Side-chain substitutions in a minibinder against a Culicinae CARD domain-containing protein

The helical site on this CARD domain-containing protein from Culicinae mosquitoes posed a problem of mixed chemistry: aromatic and aliphatic side chains lay among charged groups, amides and hydroxyls. An 83-residue minibinder had to cover the nonpolar surface without stranding polar groups away from water or a bonding partner.

Target sequence: MADEVEEVYALLSRHRLTIIRELDQTNLIQILVKNSVINVEDEEQINSEVELEKRCDQLIEVVAKDGFEKFKQFCYAIETECSQLISDLINDKLSQSNEDSKEDTTALITDDYSMENGRTA

Starting binder sequence: SEESEESEEFIRKMRKIFWKLVFQLIDLRSIIKKSPKGEDGKEYREEYNEIKEALKELLSFMREQGADEKVIKIVEEIIKKLQ

Computed backbone of the complex, before any changes:
């Protein structure tokens, strides 16, 4: 659970500029309220910020705090209106997951990589 | 035209199904990573492969329905990363 919150927060933060553009160019916050991803209290908090960067930071915190389930709800809500954002987010998440799996299978081998003559004793 | 509207609606529905299947695969990856190796994880790995094949069929259907090349590229890239 806490690991999911941190992962979602990092993922969204890597795409901050795209989220800022969507906040500027779409009704992103209204879309999220309509689909119950965020509540009206969250909407008021976010919209009280004057700067888009601060609105983005509040949005990221609200979406990430409930982990991957909230992140899925976020993605489903924006799928039609912010298709590039969901594509970027999911490609990033899958790429990170693939690197983690690769590390799991090769973690002990990399220290012996320069000695590829079969001597492991 | 009426055919064009039906194809666009079909493609929109297929795209929604696509993302749902992708999230199911993401959930399965997490479960498989946390599962003990062996028989306990086998059913999850089989389900993962079945859904991957469903995604490839979905891509084929989207192409047949004339999905935009940008959409096709997105779907192909996601499927590639799910290998």
């Amino acid at each position: 659970m806490a690991d999911e919150v941190e992962e979602v927060y990092a993922l969204l933060s890597r795409h901050r500029l795209t989220i800022i553009r969507e906040l500027d160019q779409t009704n992103l916050i209204q879309i999220l309220v309509k689909n119950s991803v965020i509540n009206v209290e969250d909407e008021e908090q976010i919209n009280s910020e004057v700067e888009l960067e601060k609105r983005c930071d509040q949005l990221i915190e609200v979406v990430a705090k409930d982990g991957f389930e909230k992140f899925k709800q976020f993605c489903y809500a924006i799928e039609t209106e912010c298709s590039q954002l969901i594509s970027d987010l999911i490609n990033d998440k899958l790429s990170q997951s693939n690197e983690d799996s690769k590390e799991d299978t090769t973690a002990l081998i990399t220290d012996d990589y320069s000695m590829e003559n079969g001597r492991t004793a | 035209s009426e055919e064009s509207e039906e194809s666009e609606e079909f493609i929109r529905k297929m795209r929604k199904i696509f993302w749902k299947l992708v999230f199911q695969l993401i959930d399965l990856r997490s479960i498989i990573k946390k599962s003990p190796k062996g028989e306990d994880g086998k059913e999850y790995r089989e389900e993962y492969n079945e859904i991957k094949e469903a995604l490839k069929e979905l891509l084929s259907f989207m192409r047949e329905q004339g999905a935009d090349e940008k959409v096709i590229k997105i779907v192909e890239e996601i499927i590639k990363k799910l290998q």

In the starting complex, binder helix 1 lay against target residues including Phe68, Lys72, Tyr76 and Ile90, while helix 3 met Ser87, Asn91 and Leu94. Each candidate was made from the incumbent, the best design up to that point, and compared with it. All structures and outcomes came from computational prediction, and none was measured in an assay.

(1) According to the structural model, Ile74Leu with Leu82Asn greatly decreased binding. In binder helix 3, Leu74 kept the contact with target Ser87 and added Ile86, while Asn82 still lay against target Leu94. However, the pose shifted, and binder Trp19, Lys20 and Phe23 lost their respective contacts with target Ser87, Tyr76 and Phe68. Placing an amide against leucine may have been unfavorable, but neither substitution was tested alone. The starting design remained the incumbent.

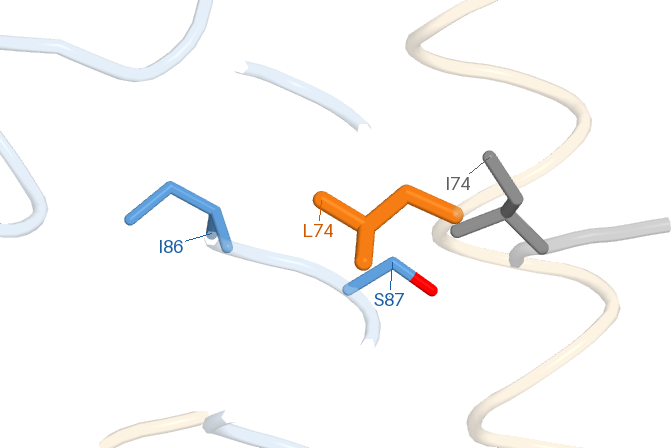
Ile74Leu near target Ile86 and Ser87, with the old side chain in gray, the new one in orange and target residues in blue. Here and below, any dashes link polar atoms that lie close in one sampled model; the discussion ignores those that don't recur across predictions.

(2) Ile74Gln was expected to improve binding. Isoleucine had only packed against target Ser87, whereas glutamine kept that contact and formed a hydrogen bond to target Gln84. An amide probably suited this polar part of the site because it could both donate and accept hydrogen bonds. Gln74 was carried forward in the new incumbent.

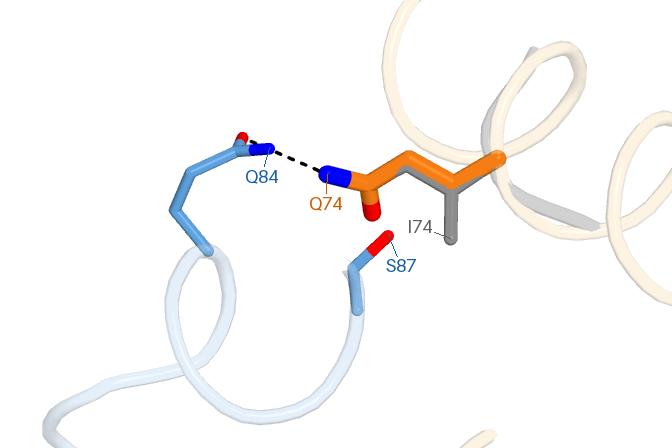
Ile74Gln with target Gln84 and Ser87.

(3) With Lys81Tyr, the modelled binder gripped the target far less well. Near the end of helix 3, lysine had hydrogen-bonded to target Asn91. Tyrosine preserved the packing against target Asn91 and Leu94 and the backbone hydrogen bond to Asn98, and also reached Ser95, but it lost the bond to Asn91. The added surface apparently did not compensate, and Lys81 was retained.

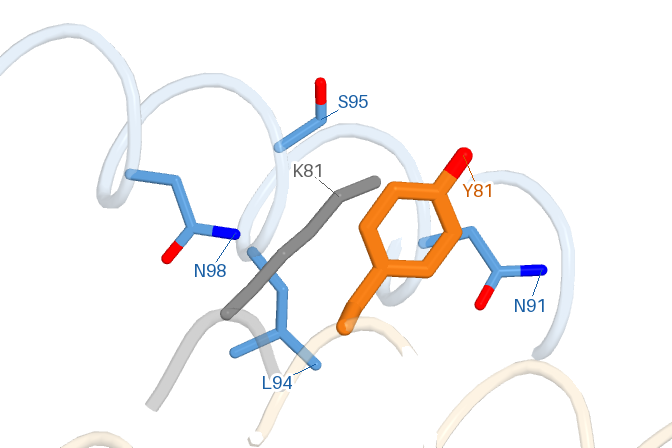
Lys81Tyr with target Asn91, Leu94, Ser95 and Asn98.

(4) The model indicated that Trp19Tyr with Gln74Thr decreased binding. In helix 1, tryptophan had spanned target Glu79, Ile86, Ser87 and Ile90, and the smaller tyrosine ring no longer met Ser87. Thr74 lost the hydrogen bond to target Gln84 and only grazed Ser87. Both replacements seemed to lack reach, although their effects could not be separated. The incumbent was unchanged.

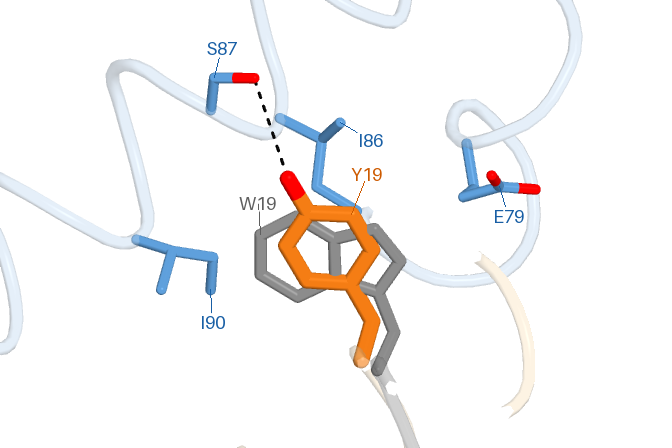
Trp19Tyr with target Glu79, Ile86, Ser87 and Ile90.

(5) Phe23Ile with Lys70Met was expected to weaken binding. The phenyl ring in binder helix 1 had lain among target Phe68, Phe71, Lys72, Cys75, Tyr76 and Ile90, of which isoleucine reached only Lys72 and Tyr76. In helix 3, Lys70 had merely brushed target Gln84, and methionine made no lasting contact. Poorer filling of the pocket around position 23 was the likelier cause, and the pair was discarded.

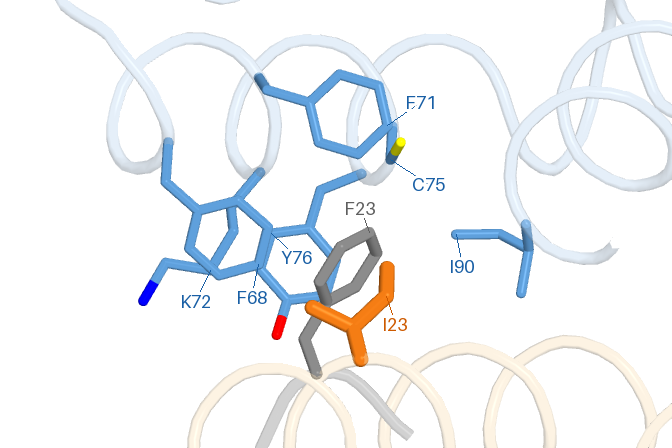
Phe23Ile with target Phe68, Phe71, Lys72, Cys75, Tyr76 and Ile90.

(6) With Asp27Glu and Lys52Leu, the binder was predicted to grip the target better. Like aspartate, Glu27 in helix 1 formed a salt bridge with target Lys72 despite the nearby negative charge of Glu69. Its extra methylene also let it pack against target Phe68. Position 52, in helix 2, made no persistent target contact with either residue. The contacts thus pointed to Glu27, although an indirect contribution from Leu52 remained possible. Both substitutions entered the incumbent.

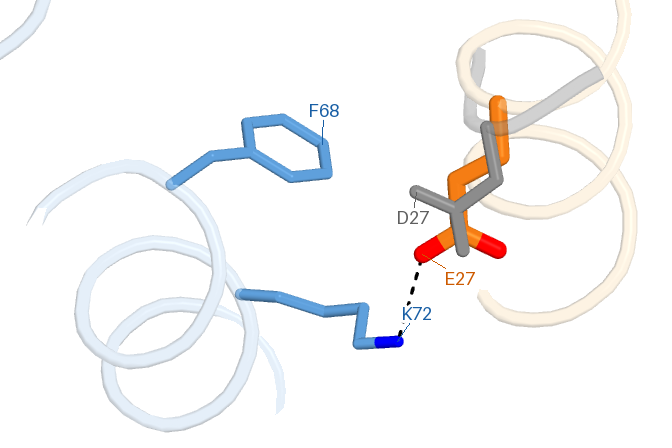
Asp27Glu with target Phe68 and Lys72.

(7) In the structural model, Phe23Leu with Ile26Val decreased binding. Leu23 kept target Lys72, Cys75 and Tyr76 but lost Phe68, Phe71 and Ile90. One helical turn away, Val26 kept target Phe68 but exchanged Ile90 and Leu94 for Lys93. Both substitutions withdrew nonpolar bulk from the same patch, which contacts gained elsewhere evidently did not offset. Neither was kept.

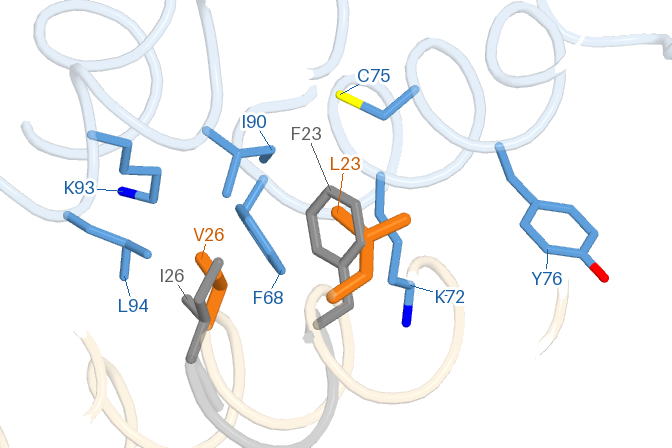
Phe23Leu and Ile26Val with target residues including Phe68, Tyr76, Ile90 and Leu94.

(8) Lys81Arg was expected to leave binding about as it was. Arginine preserved the hydrogen bond to target Asn91, the packing on Leu94 and the backbone bond to Asn98, and it added a hydrogen bond to Ser95. Binder Ile78 meanwhile lost contact with target Leu94, while binder Arg29 gained it. The guanidinium group appeared to be an adequate replacement with no net advantage, so the incumbent stood.

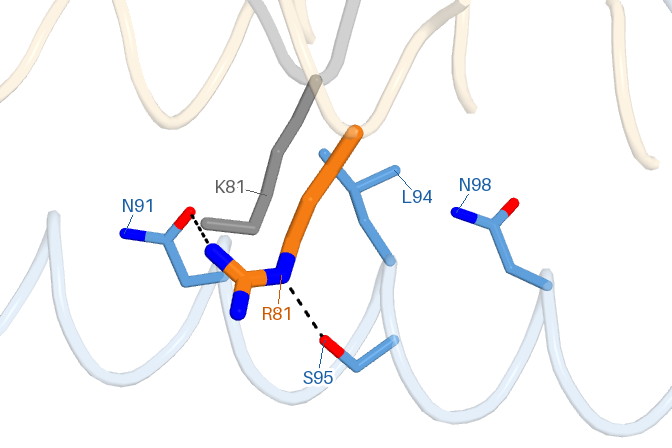
Lys81Arg with target Asn91, Leu94, Ser95 and Asn98.

(9) With Lys81Tyr, now made in the incumbent carrying Glu27 and Leu52, the binder had a weaker predicted grip. Tyrosine again packed against target Asn91, Leu94 and Ser95 without hydrogen-bonding to Asn91. Binder Ile78 also lost target Leu94, but it had done so with arginine at no net cost, leaving the missing hydrogen bond as the more plausible explanation. Lys81 stayed.

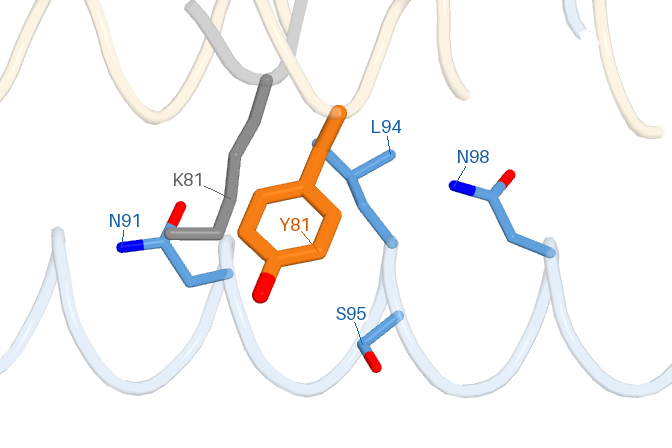
Lys81Tyr with target Asn91, Leu94, Ser95 and Asn98.

(10) According to the model, Lys20Met with Lys81Thr decreased binding. Met20 in helix 1 packed against target Tyr76 as lysine had, and Thr81 retained the interactions with target Asn91, Leu94 and Asn98. These contacts did not explain the decline, although binder Glu27 lost its packing on target Phe68 and two positive charges were removed opposite an acidic protein. Preserving the bond to Asn91 was evidently no guarantee, and the candidate was set aside.

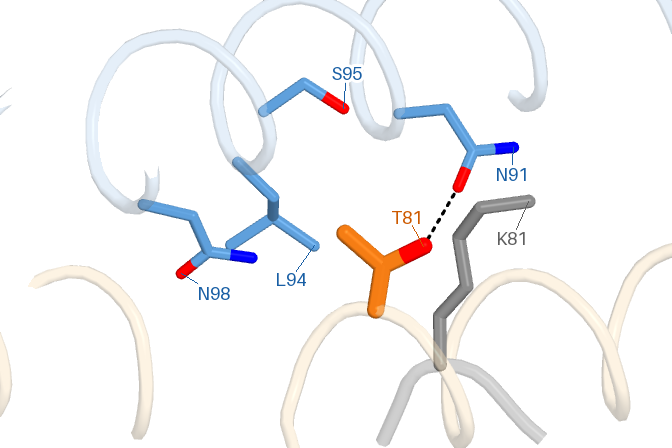
Lys81Thr with target Asn91, Leu94, Ser95 and Asn98.

(11) Phe23Glu with Glu77Asp was expected to weaken binding severely. The complex could not be modelled reliably, so no new contacts could be assigned. Burying a carboxylate in the largely nonpolar pocket that had held Phe23 would probably have been costly. Binder Glu77, which had packed against target Asn91 from helix 3, was shortened at the same time and may have contributed. The incumbent was retained.

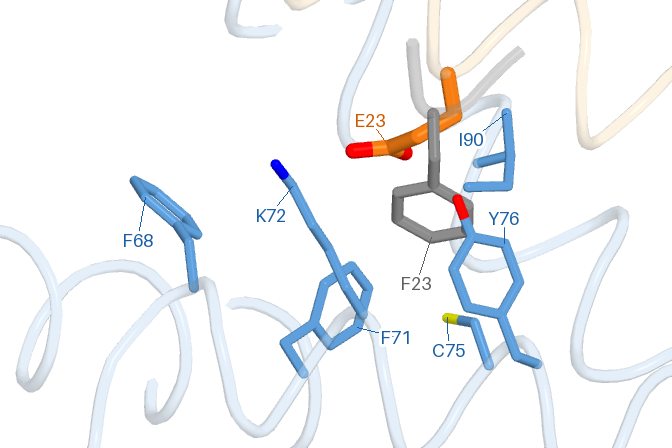
Phe23Glu with target Phe68, Phe71, Lys72, Cys75, Tyr76 and Ile90.

(12) With Lys70Arg and Gln74Arg, the modelled binder held the target less well. Arg70, like lysine, made only marginal contact with target Gln84. Arg74 kept the hydrogen bond to Gln84 and packed against target Ser87, while binder Ile78 lost target Leu94. The contacts offered no clear explanation, though two bulky cations one turn apart may have been harder to accommodate. Neither substitution was adopted.

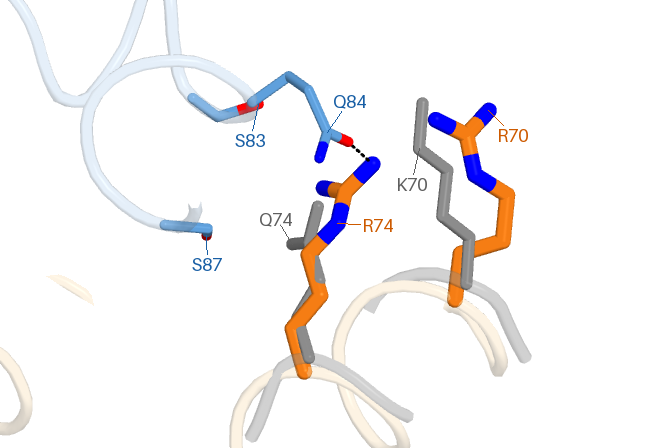
Gln74Arg and Lys70Arg with target Ser83, Gln84 and Ser87.

(13) The structural model indicated that Phe23Pro with Leu82Tyr greatly decreased binding. The binder's placement was too uncertain for contacts to be read. Proline removed the ring that had filled the pocket and, lacking a backbone amide hydrogen, may have distorted helix 1. Tyrosine also introduced a larger side chain where Leu82 had met target Leu94, with an unknown effect of its own. The pair was discarded.

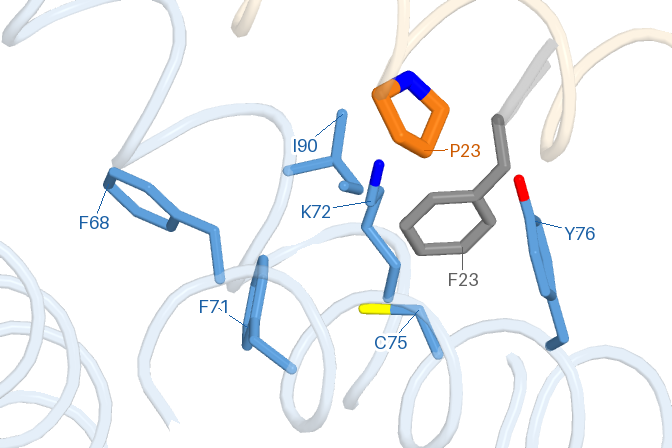
Phe23Pro with target Phe68, Phe71, Lys72, Cys75, Tyr76 and Ile90.

(14) Glu27Asp with Ile78Val was expected to weaken binding. Aspartate kept the salt bridge to target Lys72 and was no longer close to Glu69, but it lost the packing against Phe68. In helix 3, Ile78 had packed against target Ile90, Asn91 and Leu94, all of which valine only skimmed. Each residue was one carbon shorter, and either could have loosened the fit. The incumbent was unchanged.

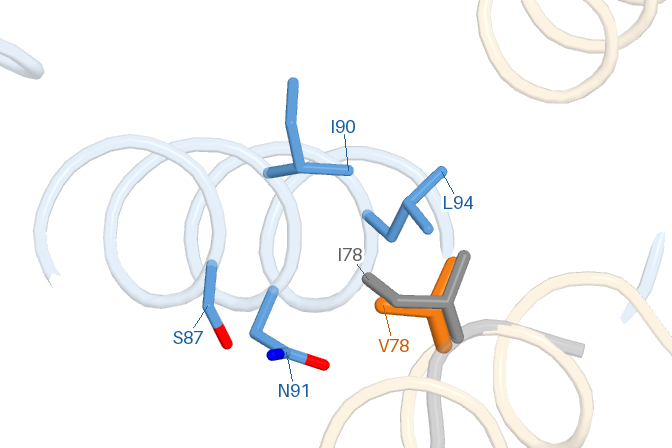
Ile78Val with target Ser87, Ile90, Asn91 and Leu94.

(15) With Glu27Asp and Leu82Ala, the computed grip on the target was worse. Asp27 again kept target Lys72 and lost Phe68, while Ala82 scarcely reached target Leu94. Binder Ile26 also lost Leu94, and binder Lys81 lost its hydrogen bond to target Asn91. Thinner coverage of both hydrophobic residues was a plausible cause, though the two substitutions were not separated. Glu27 and Leu82 were retained.

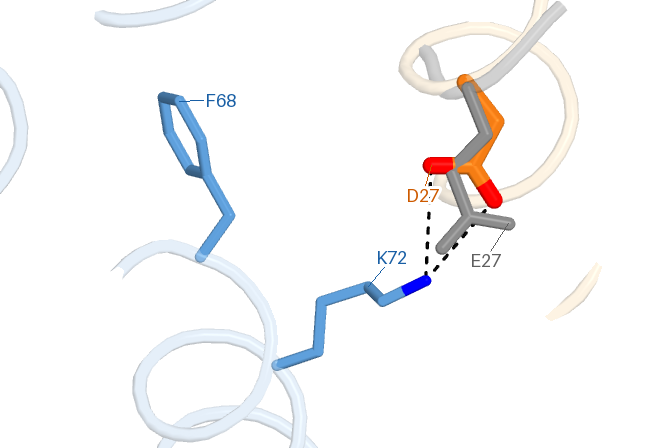
Glu27Asp with target Phe68 and Lys72.

(16) According to the model, Gln24Asn left binding essentially unaffected. Neither amide made sustained contact with the target, although this helix 1 position adjoined binder Phe23. Binder Ile26 gained a contact with target Lys93 without evident benefit. Shortening a side chain outside the interface apparently mattered little here, and Gln24 stayed.

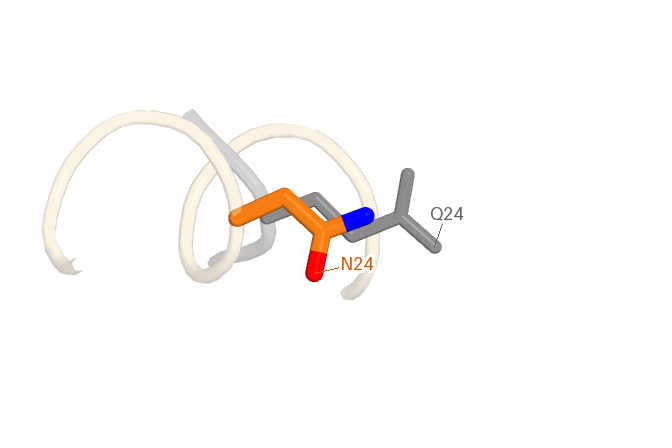
Gln24Asn, with no target residue close enough to be drawn.

(17) Lys81His was expected to leave binding largely as it was. Histidine kept the hydrogen bond to target Asn91, the packing on Leu94 and the backbone bond to Asn98, and added a hydrogen bond to Ser95. Its tolerance suggested that a ring was acceptable here, and that tyrosine had suffered from its size or its failure to bond with Asn91. The incumbent was not replaced.

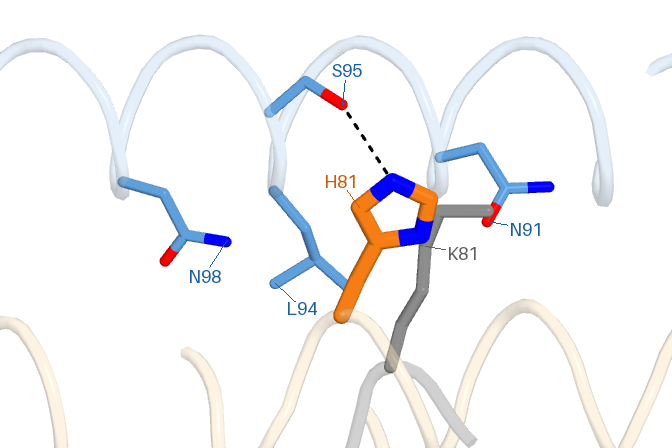
Lys81His with target Asn91, Leu94, Ser95 and Asn98.

The best design overall was candidate 6, which carried Asp27Glu, Lys52Leu and Ile74Gln. Its interface was modelled with confidence, and its predicted binding was far better than that of the starting design.

Final binder sequence: SEESEESEEFIRKMRKIFWKLVFQLIELRSIIKKSPKGEDGKEYREEYNEILEALKELLSFMREQGADEKVIKQVEEIIKKLQ

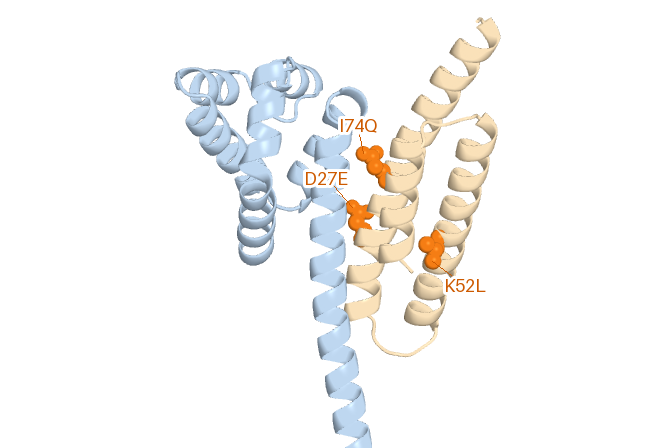
The whole final complex, with the target in pale blue, the binder in pale orange and side chains that differ from the start as orange spheres.

Taken together, the predictions favored a well-filled hydrophobic center. Binder Phe23 occupied the pocket formed by target Phe68, Phe71, Lys72, Cys75, Tyr76 and Ile90, while binder Trp19, Ile26, Ile78 and Leu82 covered the adjoining surface from target Ile86 to Leu94. Every candidate that altered one of these residues had weaker predicted binding, although each carried a second substitution.

Around that center, the predictions favored polar side chains long enough to reach a partner. Glutamine at binder position 74, bonded to target Gln84, was the only improvement isolated by a single substitution. Glutamate at binder position 27 combined a salt bridge to target Lys72 with packing on Phe68. At binder position 81, lysine, arginine and histidine all bonded to target Asn91 and served about equally, with no net gain from an extra bond to Ser95. The predictions argued against smaller hydrophobic residues in the center, an acid or proline in place of Phe23, and tyrosine at position 81.